# Mutating a minibinder against ribosomal protein uL5

The target was large ribosomal subunit protein uL5.

Target sequence: MSQQLQVQHDMKKISVDKVVINIGVGKSGEPIEKAKKALLELTGQQPAVRGAKKTVRDFGIHKGEPIGVVVTLRRDPAIEFLKRVIAAKKNVLKSSSFDNYGNISLGIHEHIDIPGTKYNPEIGIFGMDVNIVLSRPGYRIARKSRKSAKIGKAHRINKDDAVAFFRQEYGVEVE

Starting binder sequence: DDDEFEEYFDRRGVGALFRRKKRKFEEKAEEAREKKGMSFEEIMSEEFFREFLIFLLMQYDEDDVIRFFRNLRRRWRRR

Predicted structure:
Amino acid sequence: MSQQLQVQHDMKKISVDKVVINIGVGKSGEPIEKAKKALLELTGQQPAVRGAKKTVRDFGIHKGEPIGVVVTLRRDPAIEFLKRVIAAKKNVLKSSSFDNYGNISLGIHEHIDIPGTKYNPEIGIFGMDVNIVLSRPGYRIARKSRKSAKIGKAHRINKDDAVAFFRQEYGVEVE
Amino acid sequence: DDDEFEEYFDRRGVGALFRRKKRKFEEKAEEAREKKGMSFEEIMSEEFFREFLIFLLMQYDEDDVIRFFRNLRRRWRRR
């Protein structure tokens, strides 16, 4: 038991900070409302609409125009959704989904591939981007932890750390 | 220079996805340029341009995305 407890403490150095789900839409009206419904049904959490902050005529962007919808999941809801996404990927993640800073980004082409999702013909089918942000326990422990003071420039969780975390905690295969 | 913007966007969280989407965008843009003779202004009306623009606006600060495309347009005209 003591060795098992020590291993648990070491493995708690990395945890899931948040899971951010995006659907880019770029249109107001029915398309944005359908995307909101899709994320609400998927996550159980009301999504936020992201709008344009200013008009840029060159790119056809108008201030206030809806760009897309986003949900940020934390704690248990984030973990539960992450497990569903892993199942949608059939427990196999590509190493290319892990960036040089230990973040994991997954594209879902059709949201209905996610277990527990029902096809709703009134909503249709959406692609989405799922971004998993990892953190270390103790980022906020007294400033003796140099990691939190340097996070912005020196990313503390590298790709190998994130891959090992996913293999151990979720039993995924990473190719 | 593109290296500066790639490093900036890569550090802002979704680097692996950014690289993949950027590559797909560049492939379609180059095809439009080489096979259809389209200018940068003409590709701005294409669906693949809007898709990449929307992807970036969902991930990054709007001002940084705008600068990225202004630099890309500048580079496009030099080629």

All structures and binding outcomes described here were computed rather than measured.

## 1. R to L at position 11

Mutating R to L at position 11 rendered the binder neither more nor less potent in predicted binding. In helix 1, R11 had rested against target Y101, whereas leucine only grazed target D99, and binder V14 lost its packing with target N131. These contacts appeared to matter little, and the parent sequence was kept.

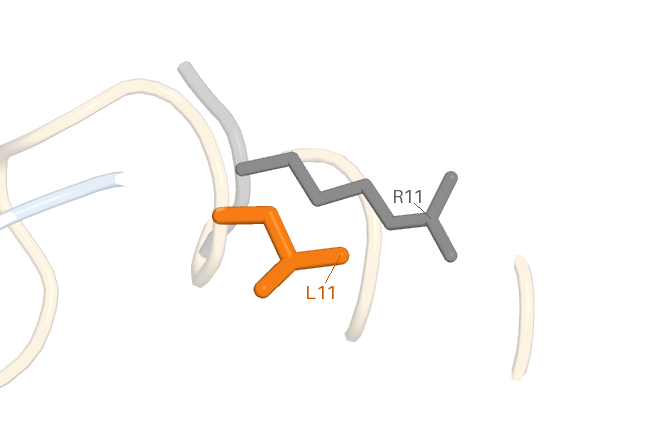
R to L at position 11, with the old binder overlaid on the new pose: the old side chain is gray, the new one orange, and target residues, blue in close-ups, are too distant to appear. The close-ups each come from a single predicted structure, whose polar contacts are dashed; some don't hold up in repeat predictions, and the text doesn't count them.

## 2. F to L at position 69

The predicted outcome of F to L at position 69 was improved engagement of the target. Both side chains reached from helix 5 to target F59, so the smaller, more flexible leucine may have fitted that ring better. The gain came despite the loss of a salt bridge between binder K21 and target D129. This mutant became the parent sequence.

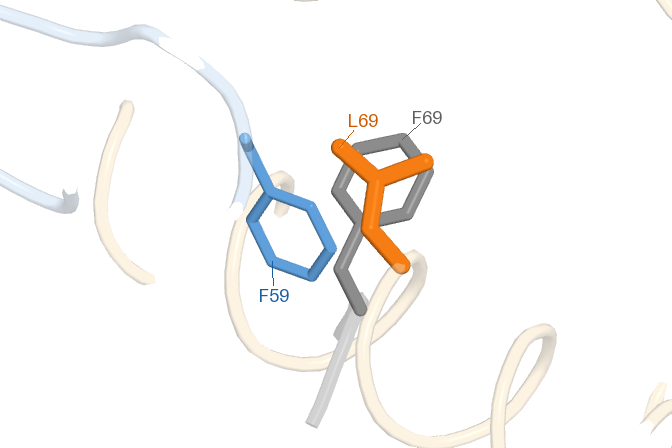
F to L at position 69, shown with target F59.

## 3. V to G at position 14

The mutant with V to G at position 14 was expected to come out ahead of the parent sequence if tested. This loop residue only brushed target S105 and N131 in either form, with glycine also grazing target D99. Binder L17 gained contact with target L106, and binder L57 a backbone hydrogen bond to target R50, although contacts with target I67 and N22 were lost. Glycine may have freed the loop to seat neighboring helix 2 better. The mutation was carried forward.

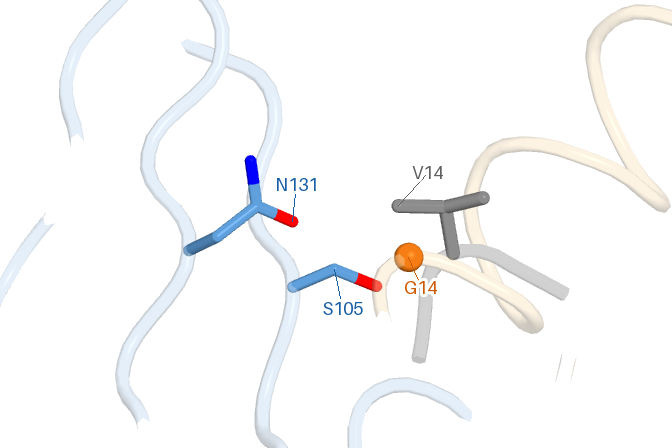
V to G at position 14, shown with target S105 and N131.

## 4. M to F at position 44 and L to F at position 69

With M to F at position 44 and L to F at position 69, modelled binding deteriorated. Both positions still met target F59, and binder F40 joined them while binder F49 lost its contact. The added rings may have crowded this patch. Reversing the earlier gain at position 69 was a plausible cause, but the two effects were not separated. Neither mutation was kept.

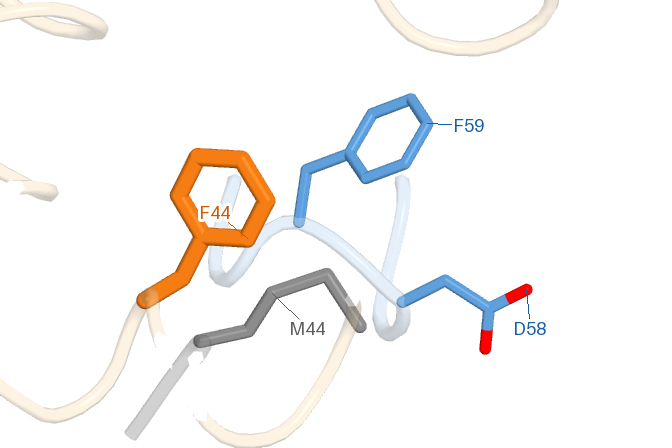
M to F at position 44, shown with target D58 and F59.

## 5. G to N at position 14 and E to F at position 62

Due to G to N at position 14 and E to F at position 62, the predicted interaction was undermined. Binder N14 formed a hydrogen bond to target S105, but binder L17 left target L106. In helix 5, E62 had hydrogen-bonded to the backbone of target K53 and K54. Phenylalanine reached further, to target V56 and I61, but its ring could not supply those bonds. Either mutation could have been responsible, and both were dropped.

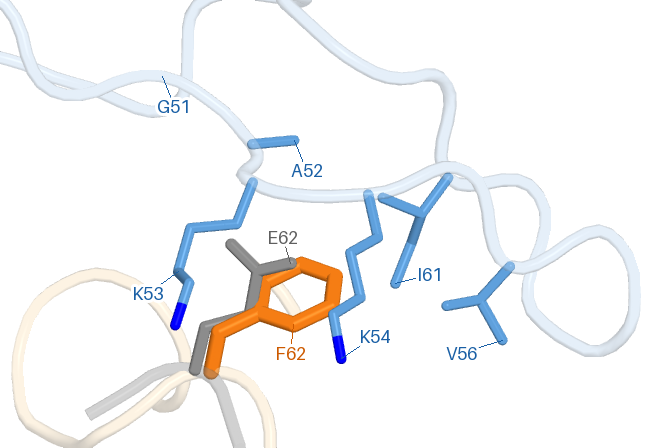
E to F at position 62, shown with target A52, K53, K54, V56 and I61.

## 6. R to I at position 20

Changing R to I at position 20 left the binder's predicted potency about the same. Neither side chain at this helix 2 position touched the target consistently. New hydrogen bonds from binder E7 and D10 to target Y101 and N103, respectively, brought no evident benefit, and the parent sequence stood.

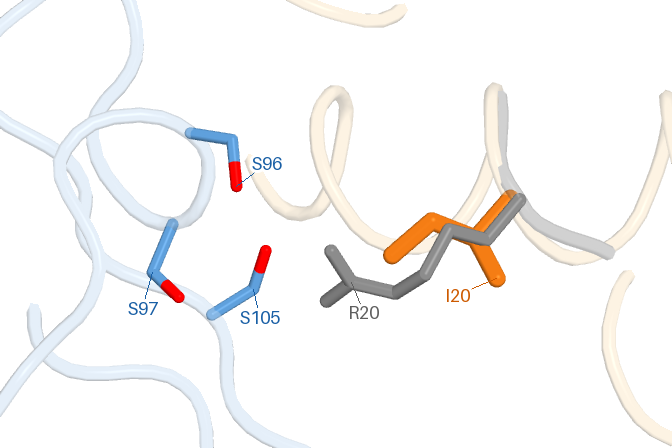
R to I at position 20, shown with target S96, S97 and S105.

## 7. R to E at position 11

The computed outcome of R to E at position 11 was essentially no change in target engagement. Glutamate lay against target Y101 as arginine had, suggesting that charge mattered little there. The salt bridge from binder K21 to target D129 returned without a net gain. The mutation was not retained.

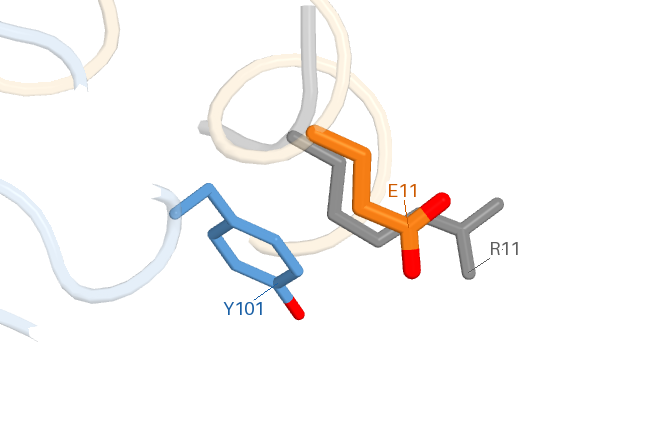
R to E at position 11, shown with target Y101.

## 8. F to W at position 49

The mutant with F to W at position 49 was predicted to come out level with the parent sequence, which was kept. Tryptophan preserved this helix 4 contact with target F59, so the site apparently had room for a larger ring. Binder D61 lost its salt bridge to target K53 at no obvious cost.

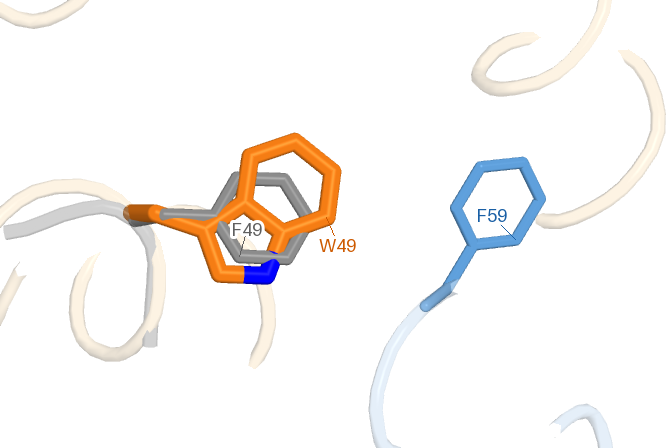
F to W at position 49, shown with target F59.

## 9. M to F at position 58

For the mutant with M to F at position 58, predicted binding deteriorated sharply. In helix 4, M58 had nestled among target N22, R50, I67, G68 and V69. Phenylalanine kept those neighbors and added target V70, yet binder L17 lost target L106, binder F49 lost target F59, and binder R50 lost its hydrogen bond to the backbone of target G26. A rigid ring in a site suited to flexible methionine may have shifted the whole binder. The mutant was discarded.

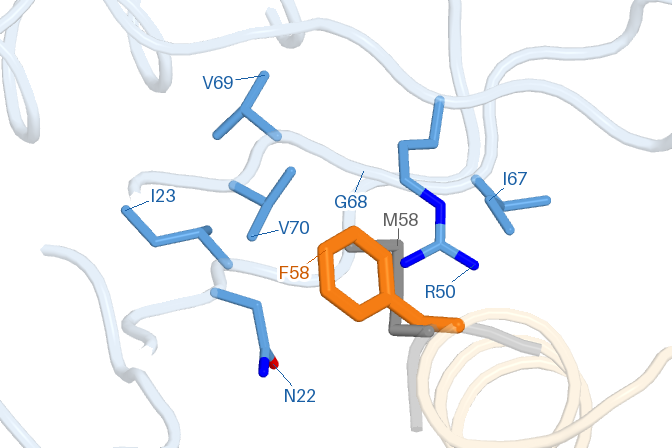
M to F at position 58, shown with target N22, R50, I67, G68, V69 and V70.

## 10. F to V at position 49

Due to F to V at position 49, the modelled interaction was weakened. Valine no longer reached target F59, and binder R70 also lost contact with that ring. Since tryptophan had been tolerated, position 49 seemed to need a side chain large enough to span the gap. New contacts between binder E7 and target Y101 did not compensate, and F49 stayed.

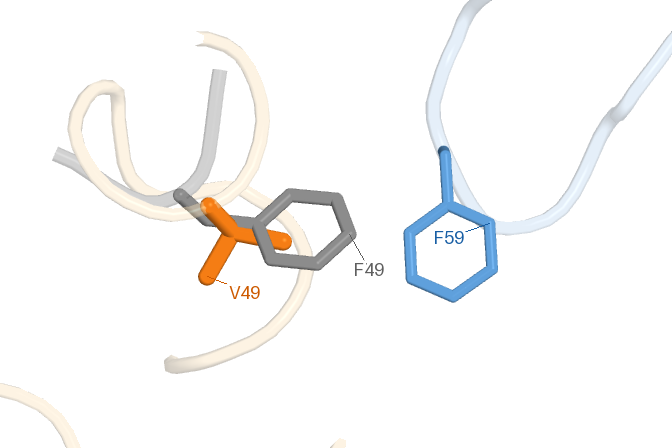
F to V at position 49, shown with target F59.

## 11. D to E at position 10

Mutating D to E at position 10 was predicted to make the binder neither more nor less potent. This helix 1 residue stayed against target Y101, while its negative charge no longer sat close to target D99. Any repulsion relieved was presumably small, and the parent sequence was kept.

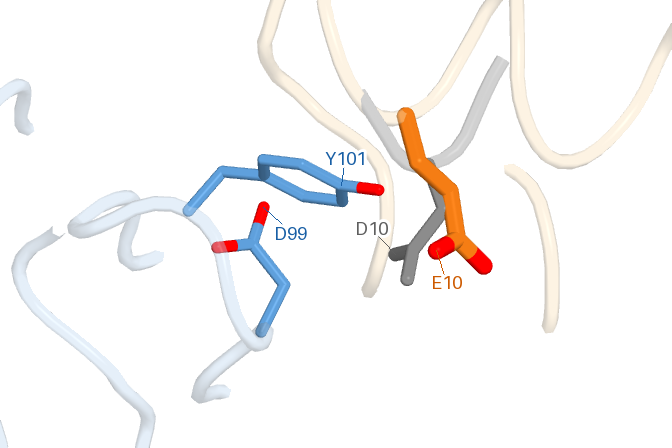
D to E at position 10, shown with target D99 and Y101.

## 12. R to L at position 11

The predicted outcome of R to L at position 11, now alongside G14 and L69, was again no appreciable change. This time leucine maintained the contact with target Y101. Positive, negative and nonpolar side chains had thus all served about equally, and R11 remained.

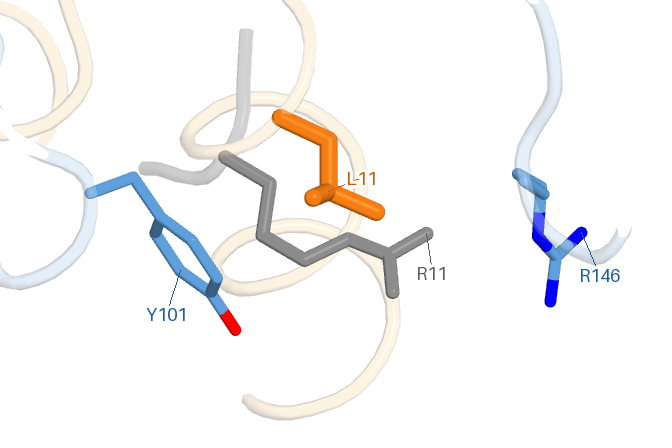
R to L at position 11, shown with target Y101 and R146.

## 13. L to H at position 17

If tested, L to H at position 17 was expected to fall behind the parent sequence. From helix 2, leucine had lain against target S105, L106 and D129. Histidine hydrogen-bonded to target D129 and the backbone of target G107, but gave up the packing with S105 and L106. Binder L57 also lost its backbone hydrogen bond to target R50. The new bonds may not have repaid the lost packing and the cost of stripping water from a polar ring. L17 was retained.

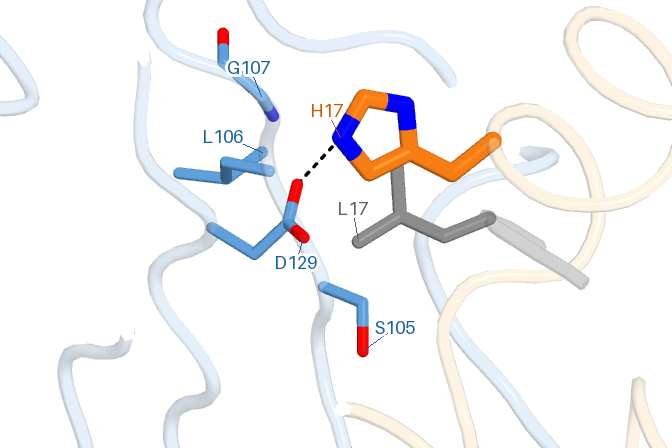
L to H at position 17, shown with target S105, L106, G107 and D129.

## 14. M to A at position 44 and R to K at position 75

With M to A at position 44 and R to K at position 75, predicted binding improved. In helix 3, M44 had contacted target F59, whereas alanine only skimmed target D58. Position 75, in helix 5, made no lasting target contact in either form. Less crowding around target F59 was conceivable, but the contacts did not explain the gain, and neither mutation was tried alone. Both entered the parent sequence.

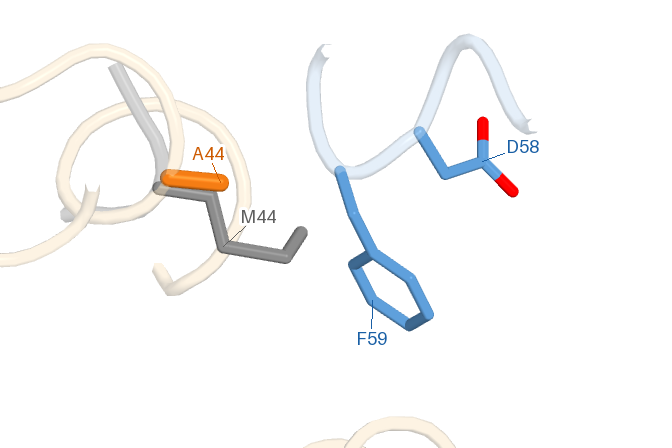
M to A at position 44, shown with target D58 and F59.

## 15. G to Q at position 14 and D to Q at position 63

Together, G to Q at position 14 and D to Q at position 63 undermined the computed interaction. Binder Q14 settled against target N131, while binder L17 lost target L106, as it had in the mutant carrying N14. In helix 5, Q63 replaced a salt bridge to target K54 with a hydrogen bond. Losing either the loop flexibility or the charge pairing could have been costly, and neither mutation was kept.

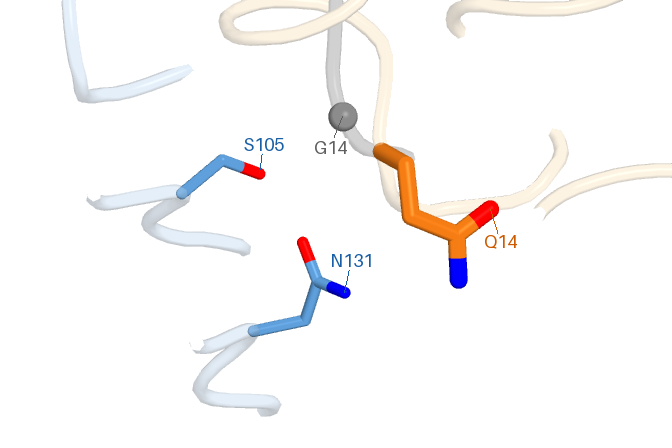
G to Q at position 14, shown with target S105 and N131.

## The final design and what the target favored

Mutant 14 was the best overall, with predicted binding far better than that of the starting binder. It carried V to G at position 14, M to A at position 44, F to L at position 69 and R to K at position 75.

Final binder sequence: DDDEFEEYFDRRGGGALFRRKKRKFEEKAEEAREKKGMSFEEIASEEFFREFLIFLLMQYDEDDVIRFLRNLRRKWRRR

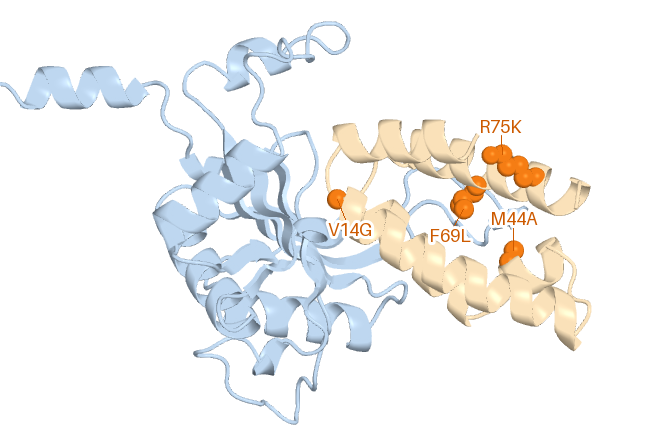
The final complex, with the target pale blue, the binder pale orange and the side chains that differ from the start as orange spheres.

The predictions favored well-fitted nonpolar side chains at three patches: flexible methionine at binder position 58 against the target strands around I67, leucine at position 17 against target S105 and L106, and an aromatic at position 49 with leucine at position 69 around target F59. Binder L53, I54 and L57 extended this packing but were never varied. Glycine was preferred at loop position 14, and A44 and K75 were favored as a pair.

The favored design also paired binder R50, D63 and R73 with the opposite charges of target E65, K54 and D58, respectively, and binder E62 with the backbone of target K53 and K54, though none of these was mutated alone. Binder positions 10, 11 and 20 tolerated the changes tried.

The predictions argued most strongly against phenylalanine at position 58, and also against valine at 49, histidine at 17 and phenylalanine at 69. They favored side chains that fitted their own site while leaving the rest of the interface seated.